Fitting an antibody to a dehydratase domain

How does an antibody hold on to a surface that mixes small greasy side chains with charged and polar ones? Our site offers a helix bearing alanines, leucine, histidines and glutamate, with strands and loops alongside. A binder has to cover the nonpolar parts without leaving polar groups buried and unpaired.

The target is a polyketide synthase dehydratase domain-containing protein from Gammaproteobacteria: MRFSIPPDHPSLPGHFPGRPVVPGVVVLEHVVAAIEALHGALPPLRLPQVKFVQPLLPGQEAEIVLDAQPAARRWRFRVLRGDVLVANGEVVAREVAA

We start from this antibody Fv: VH: QVQLTESGPGLVAPSQSLSITCTVSGFLRNLRVLHWVRQPPGKGLEWLVVIPGYGPFSYNSALKSRLSISKDNSKSQVFLKMNSLQTDDTAMYYCARLYPLDYWGQGTTLTVSS VL: DIELTQSPATLSVTPGDSVSLSCRASQSISSFLHWYQQKSHESPRLLIKYASELNSGIPSRFSGSGSGTDFTLSINSVETEDFGMYFCQQSRQLPITFGGGTKLEIK

This is the structural model for those sequences.
């Protein structure tokens, strides 16, 4: 599950002038999209733990690795740039009342 | 009931482009998590693309350069566009939810022939 | 990409027989495997999800087992309505992939 953010992406102006860095929310959008693509439409998601370890620059390819526990409605994720950990955390789907 | 209905041009010449429409009716009002899947005559199923409820689309990498997806939520429609058609693009095209609760359209046949 | 290899390609049986269909993944997919049935001139329908969970409305003569790379769809006492194609599909990672199918036909 790979992605890269193009240099002209709308999220980059203002983040940061002269030194564009992919915003953390854009990285998380891709994580959530990968989960929904694989596991279908889910109830609203929570991110109880998210850690951004290294920056992701425009044009760099990143890979999303999921460790899914669908019965518990939990997905652990890592976002990798080659061997470098960019971000990791956990996504949890809320329970839908019966 | 949720219903998915595909519509398309039927017959197209090689090297041309097509647009196939999936229309959603019933309880699935948001076009959350739909797939396009095709099946050549007498053959197996090939996944093309998934449209998630949130975030970017994911494509079959072998076809990504020829595929374009758009949606119109006000009309409950998803559009599959494919260019540079070849005879091996001849197939039944489905829009679907695959799992954990599946919904399939009836499919629409595309024939690519001179 | 994760390749799914289904065997046998064709299985000829008499109604009342019990059968097993195999799906083998090129790498571990945990339990993220689903089974579909496609009858002649029909769209596919989901039979088994997550390797072993019977989909709503599917007869209990269908069951699934396996984890990792080796998966089995079992039909206990085949009925005439069961003849058709069976496909496995993995959801462990993108791209989503299907097996080549097993044709269940009357002997």
């Amino acid at each position: 599950m790979r992605f890269s953010i193009p240099p002209d992406h709308p999220s980059l102006p203002g983040h940061f002038p002269g030194r564009p860095v992919v915003p953390g929310v854009v990285v998380l959008e891709h994580v959530v999209a990968a989960i929904e693509a694989l596991h279908g439409a889910l109830p609203p998601l929570r991110l109880p733990q998210v850690k951004f370890v290294q920056p992701l620059l425009p044009g760099q390819e990143a890979e999303i690795v999921l460790d899914a526990q669908p019965a518990a409605r939990r997905w652990r994720f890592r976002v990798l740039r080659g061997d470098v950990l960019v971000a990791n955390g956990e996504v949890v789907a809320r329970e839908v009342a019966a | 009931q949720v219903q998915l209905t595909e519509s398309g041009p039927g017959l197209v010449a090689p090297s041309q482009s097509l647009s196939i429409t999936c229309t959603v009716s019933g309880f699935l009002r948001n076009l959350r998590v739909l797939h396009w899947v095709r099946q050549p005559p007498g053959k197996g199923l090939e996944w093309l693309v998934v449209i998630p409820g949130y975030g970017p689309f994911s494509y079959n990498s072998a076809l990504k350069s020829r595929l374009s997806i758009s949606k119109d939520n006000s009309k409950s429609q998803v559009f599959l566009k494919m260019n540079s058609l070849q005879t091996d693009d001849t197939a039944m095209y489905y829009c679907a939810r695959l799992y954990p609760l599946d919904y399939w359209g009836q499919g629409t046949t595309l024939t690519v022939s001179s | 990409d994760i390749e799914l290899t289904q065997s046998p390609a064709t299985l000829s049986v008499t109604p009342g027989d019990s059968v097993s269909l195999s799906c083998r993944a090129s790498q571990s997919i945990s339990s993220f495997l689903h089974w579909y049935q496609q009858k002649s001139h029909e769209s596919p329908r989901l039979l088994i999800k997550y390797a072993s969970e019977l989909n709503s409305g599917i007869p209990s003569r269908f069951s699934g087992s396996g984890s990792g790379t080796d998966f089995t769809l079992s039909i206990n006492s085949v009925e005439t309505e069961d003849f058709g194609m069976y496909f496995c599909q993995q959801s462990r990672q993108l791209p989503i992939t299907f097996g080549g199918g097993t044709k269940l036909e009357i002997k």

All the structures and binding outcomes here are computational estimates, and none has been measured. Binder residues carry HC or LC, for heavy or light chain, and unlabelled residues are the target's. Numbering runs sequentially along each chain, not by an antibody scheme. Each variant is built on the best design so far and compared with it.

We begin with HC P100Y, in CDR-H3, where the proline has no steady contact with the target. This change is worth a look, because it is predicted to impair binding. The variant cannot be placed reliably, so we have no contacts to explain why. We keep the proline.

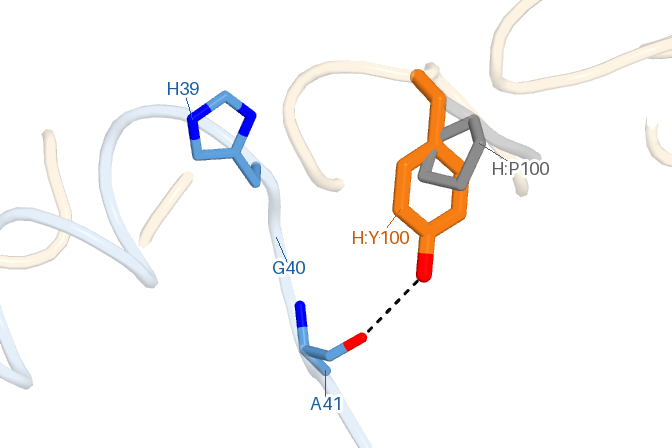
HC P100Y near His39, Gly40 and Ala41, with the old side chain gray, the new one orange and target residues blue. In every panel, a dashed line is a polar contact in that particular model; the text follows the consensus of the predictions, so the two can differ.

Next is HC P52A, in CDR-H2, where the proline just brushes Ala33 and Glu36. The thing to know about this change is that it strengthens the predicted interaction. The binder shifts: the alanine settles against Ala33 and HC Tyr54 reaches His30, while HC Val33 leaves Gly40 and Ala41 and LC Arg92 loses a hydrogen bond to the Leu66 backbone. A smaller, less constrained residue probably lets the loop sit better on the helix. We carry it forward.

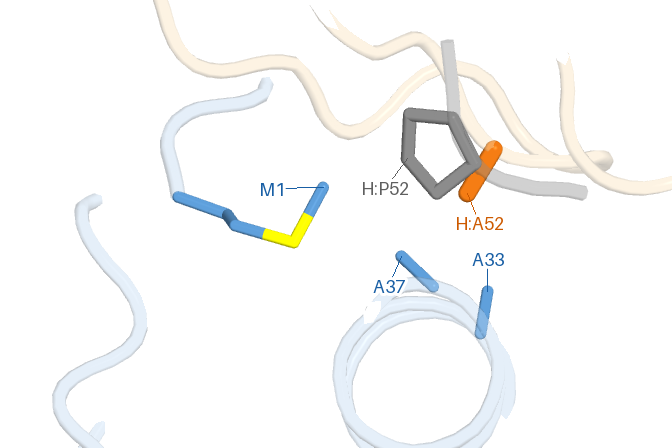
HC P52A with Met1, Ala33 and Ala37, the old binder laid onto the new pose.

HC H35F replaces a CDR-H1 histidine that grazes Ala37. In the model, it appears to impair binding, and no dependable arrangement emerges. Perhaps the histidine's polar ring helps support the loops. It stays.

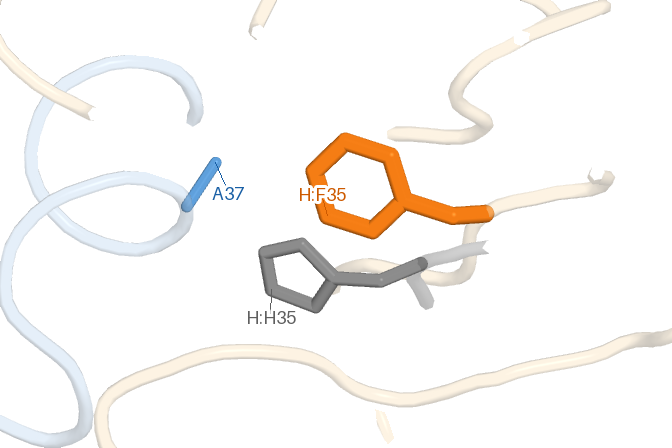
HC H35F beside Ala37.

Now take HC S58H + LC I96D. The CDR-H2 serine lightly touches Met1, and the CDR-L3 isoleucine lightly touches Leu38. The complex is predicted to hold far less tightly than with the best design so far, and its geometry is uncertain. A carboxylate beside leucine could be costly, but we cannot separate the changes. Both are dropped.

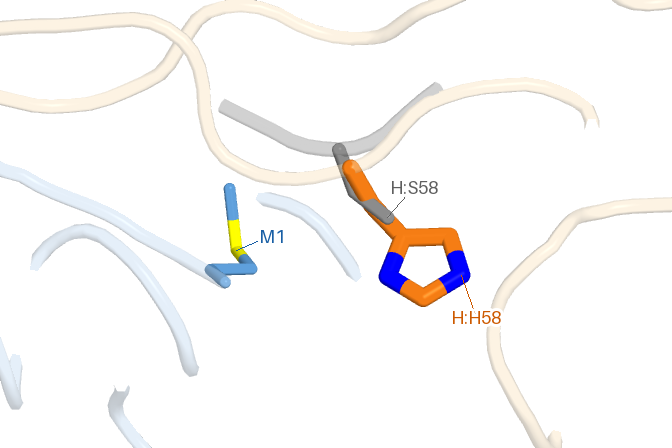
HC S58H near Met1, with the variant laid onto the earlier pose.

Consider HC Y99I + HC P100Y + LC F32N + LC Q93L. HC Tyr99 hydrogen-bonds to the backbone of Ala37 and Leu38 and rests against Leu38 and His39, while HC Pro100 now meets Gly40. LC Phe32, in CDR-L1, lies against His39 and Pro70, and LC Gln93 skims Leu38. What makes this set worth a look is a large predicted loss of binding. Without a trustworthy structure, we can only suspect that it disturbs too much around the helix's end. We discard it.

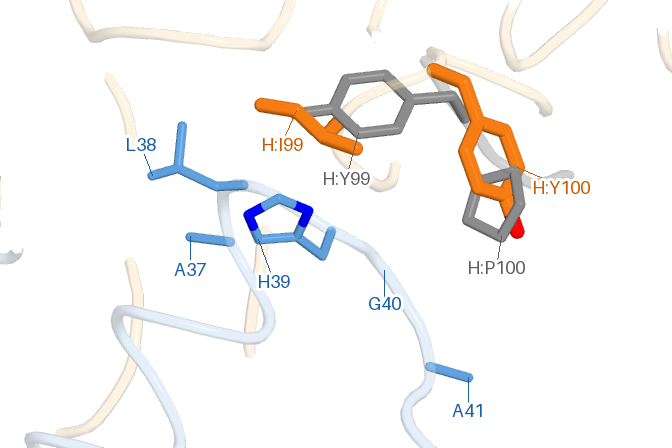
HC Y99I and HC P100Y with target residues Ala37 through Ala41, laid onto the earlier pose.

HC V33Y changes a CDR-H1 valine that sits against Ala37. The thing to know here is that it greatly weakens the predicted interaction. The model finds no convincing fit, possibly because tyrosine is too large for a spot so close to the helix. Valine stays.

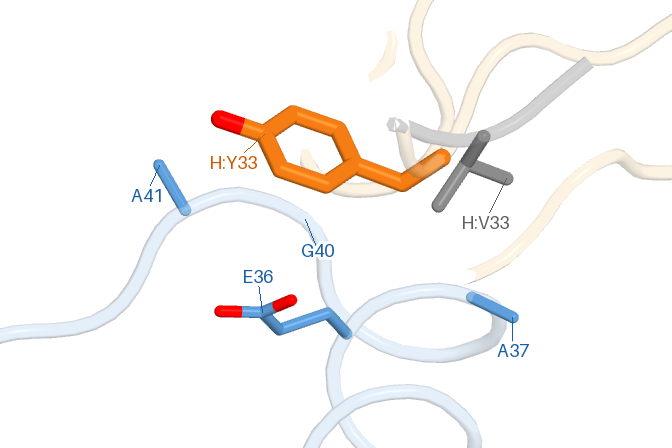
HC V33Y with Glu36, Ala37, Gly40 and Ala41.

Then comes HC Y54D + HC F57G + LC S91T + LC R92I. HC Tyr54 lies over Glu29 and His30, and its backbone hydrogen-bonds to His30. HC Phe57 rests on Arg2, with a hydrogen bond between their backbones. LC Ser91 grazes Leu38, and LC Arg92 grazes Ala68 and Pro70. The combination appears to impair binding severely, by prediction, and leaves the placement unresolved. Removing two rings and putting an acid near Glu29 are plausible causes, though neither is isolated. We keep none of it.

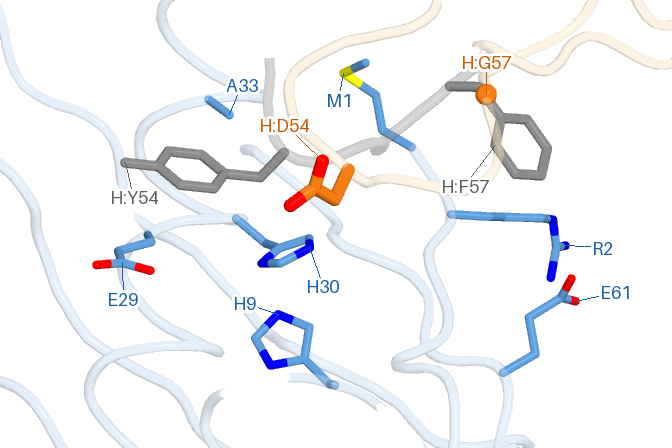
HC F57G and HC Y54D with Arg2, Glu29, His30 and Glu61, laid onto the earlier pose.

In HC A52F + HC Y54F + HC Y99V + LC F32Y, the old residues touch Ala33, the Glu29 and His30 pair, the helix's end, and His39 and Pro70, respectively. This complex is expected to hold less tightly than that of the best design so far. It has no reliable structure, so crowding at HC 52 is only a guess. The set is put aside.

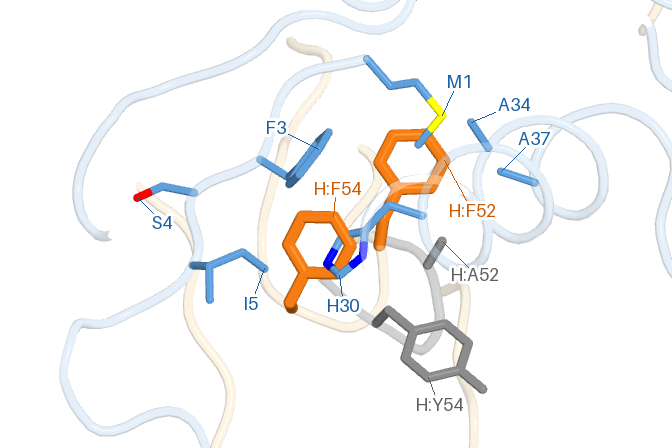
HC Y54F and HC A52F with Met1, Phe3, His30 and Ala34, laid onto the earlier pose.

Now HC P56Q + HC S58D + HC Y99F + LC S91D. HC Pro56 contacts Met1, His30 and Ala33, the two serines brush Met1 and Leu38, and HC Tyr99 bonds to the helix backbone. This one is worth a look because predicted binding falls sharply. No pose is dependable, but three polar or charged groups arriving beside nonpolar side chains may be hard to accommodate. We leave these behind.

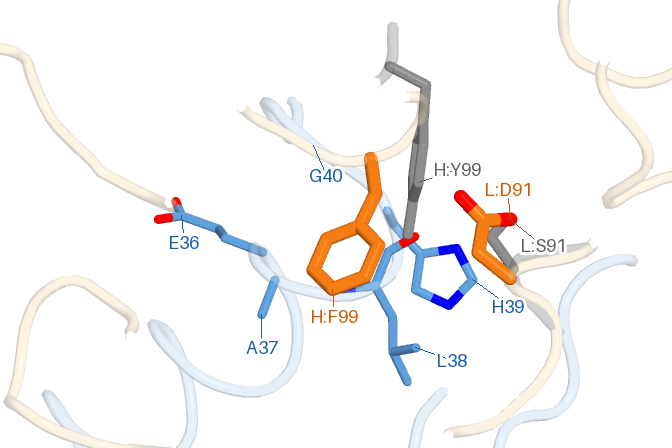
HC Y99F and LC S91D with target residues Glu36 through Gly40, laid onto the earlier pose.

HC P56L changes only that proline against Met1, His30 and Ala33. The thing to know is that it strengthens the predicted interaction. Leucine keeps those partners and adds Phe3 and Ala34. It seems to fill a hydrophobic hollow between the first strand and the helix, which proline only partly covers. We carry it forward.

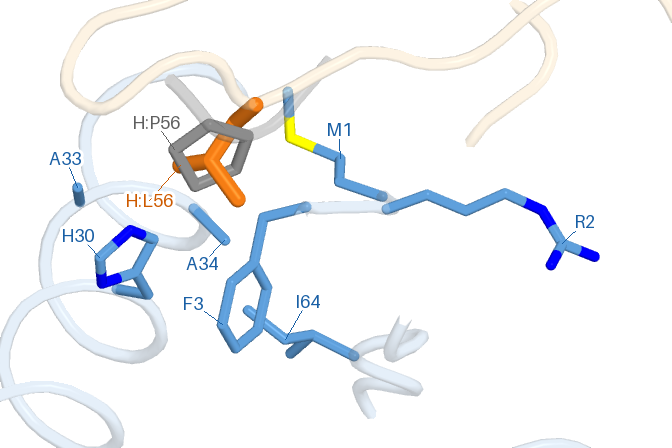
HC P56L with Met1, Phe3, His30, Ala33 and Ala34.

LC F32W changes the ring lying against His39 and Pro70. It appears to have essentially no effect on computed binding. Tryptophan keeps His39 and trades Pro70 for Ala72, so the larger ring seems to do an equivalent job. We stay with phenylalanine.

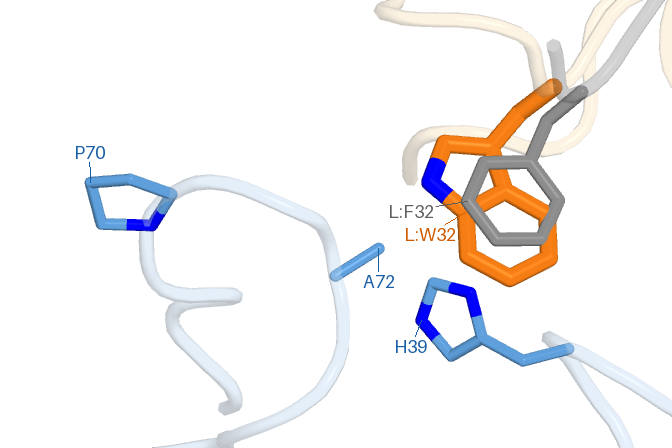
LC F32W with His39, Pro70 and Ala72.

Next we have HC F57Y + HC Y99A + LC S30N + LC S91N. HC Phe57 holds Arg2, and HC Tyr99 touches Leu38 and bonds to its backbone. LC Ser30 meets Pro70, while LC Ser91 skims Leu38 and His39. The complex is predicted to hold more tightly than that of the best design so far.

HC Tyr57 keeps the Arg2 contacts and adds a hydrogen bond to Glu61. HC Ala99 fits against Leu38 and His39. LC Asn91 now bonds to the Leu38 backbone and, through its own backbone, to His39, and LC Asn30 bonds to the Gln69 backbone. Elsewhere, LC Arg92 gains a salt bridge to Asp67 and HC Val50 reaches Met1, though LC Phe32 loses Pro70. The ends of helices expose backbone carbonyls, and asparagine may take over the tyrosine's job of pairing with one. The credit belongs to the group, and all four go forward.

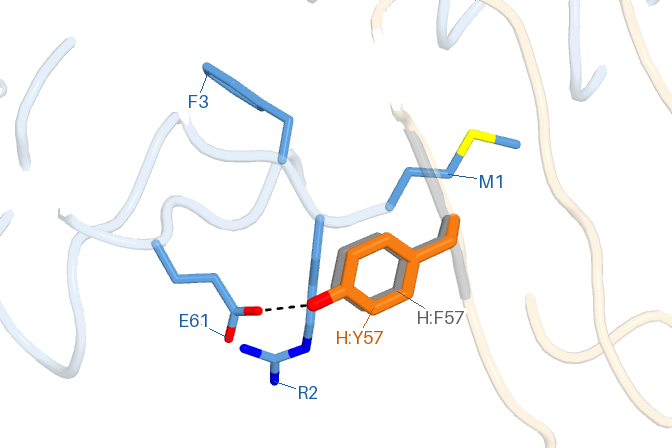
HC F57Y with Met1, Arg2, Phe3 and Glu61.

LC F32Q replaces the ring that now rests on His39 and Ala68. It is worth a look because it greatly impairs predicted binding. Glutamine does hydrogen-bond to His39, but HC Ala99 and LC Asn91 lose their contacts with that histidine, and LC Asn30 loses Gln69. Given the tryptophan result, a broad aromatic face probably holds this region together. Phenylalanine stays.

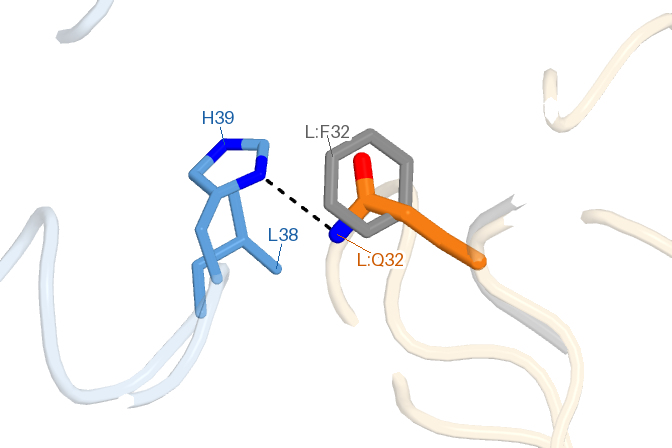
LC F32Q with Leu38 and His39, the old binder laid onto the new pose.

Take HC V33T + HC G55L + HC S58D + LC L94M. HC Val33 touches Ala37, HC Gly55 grazes Arg2 and Phe3, HC Ser58 meets Met1, and LC Leu94 contacts Met1 and Leu38. The thing to know is that the predicted interaction becomes much weaker. Threonine and methionine keep the old partners, aspartate adds a bond to the Met1 backbone, and leucine only brushes Arg2 through Pro6 and His30. LC Asn30 trades its Gln69 bond for contact with Pro70, and HC Ala99 and LC Arg92 lose His39. Those distant losses suggest the binder is nudged out of place, though this variant cannot tell us by which change. We drop the set.

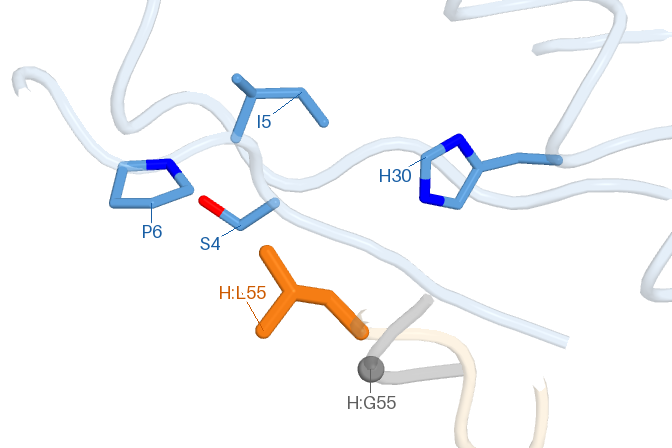
HC G55L with Ser4, Ile5, Pro6 and His30.

In HC Y54L + LC I29V, the tyrosine covers Glu29, His30 and Ala33, and the CDR-L1 isoleucine has no steady target contact. The pair appears to improve binding in the model. Leucine keeps the tyrosine's contacts, including the backbone bond to His30, and valine stays off the target, while neighbouring LC Asn30 gains a bond to the Ala68 backbone. A subtle settling of either loop could be responsible, and the contacts don't say which. Both go forward.

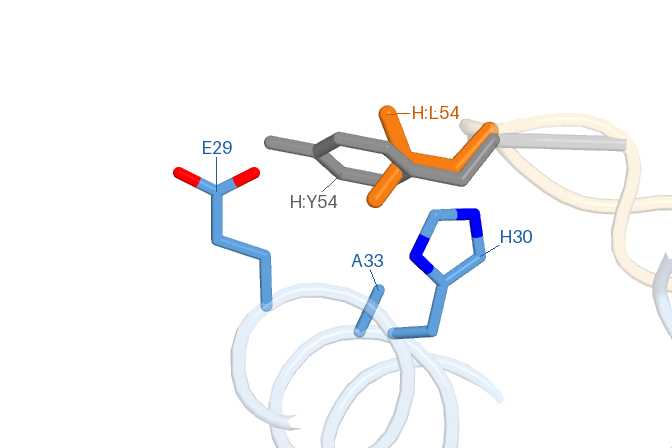
HC Y54L with Glu29, His30 and Ala33.

Now HC G55L comes alone, replacing the glycine that grazes Arg2 and Phe3. The complex is predicted to hold far less tightly than that of the best design so far. Leucine reaches Pro6 and HC Arg32 gains a salt bridge to Glu36, but HC Leu54 loses Glu29 and His30, hydrogen bond included. Glycine probably allows a turn that leucine distorts, which would also fit the earlier variant containing this change. We keep glycine.

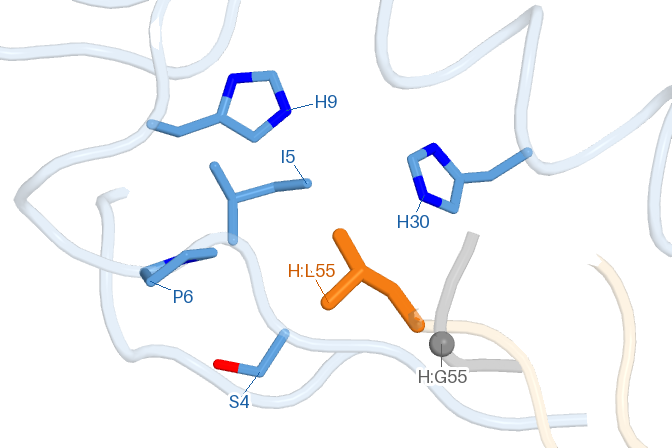
HC G55L with Ser4, Ile5, Pro6, His9 and His30.

Our best design overall therefore carries HC P52A + HC Y54L + HC P56L + HC F57Y + HC Y99A + LC I29V + LC S30N + LC S91N. It is predicted to bind far better than the start, with a confidently modelled interface.

Here is its sequence: VH: QVQLTESGPGLVAPSQSLSITCTVSGFLRNLRVLHWVRQPPGKGLEWLVVIAGLGLYSYNSALKSRLSISKDNSKSQVFLKMNSLQTDDTAMYYCARLAPLDYWGQGTTLTVSS VL: DIELTQSPATLSVTPGDSVSLSCRASQSVNSFLHWYQQKSHESPRLLIKYASELNSGIPSRFSGSGSGTDFTLSINSVETEDFGMYFCQQNRQLPITFGGGTKLEIK

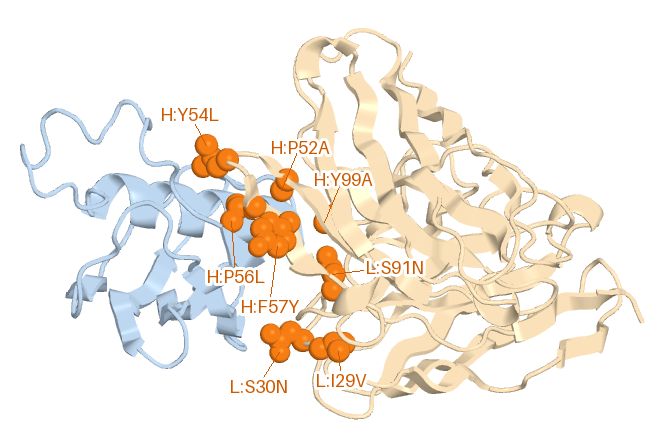
The final complex, with the target pale blue, the binder pale orange and the side chains that differ from the start as orange spheres.

So what does this target want? Along the helix and first strand, the predictions favor a closely fitted CDR-H2: alanine at HC 52, glycine at HC 55, and leucine at HC 56 reaching Met1, Phe3 and Ala34. HC 54 covers Glu29 and His30, for which leucine suffices, and tyrosine at HC 57 engages Arg2 and Glu61.

At the helix's end, they favor an aromatic ring at LC 32 against His39, with hydrogen-bonding partners around it. As a group, alanine at HC 99 and asparagines at LC 91 and LC 30 suit Leu38, His39 and the backbone of Ala68 and Gln69, while LC Arg92 pairs with Asp67.

The predictions argue against bulky replacements at HC 33, HC 55 and HC 100, phenylalanine at HC 35, and glutamine in place of the LC 32 ring. New aspartates also fare poorly, though they only ever arrive with other changes. Above all, the models favor added contacts that leave the existing hold on His30 and His39 intact.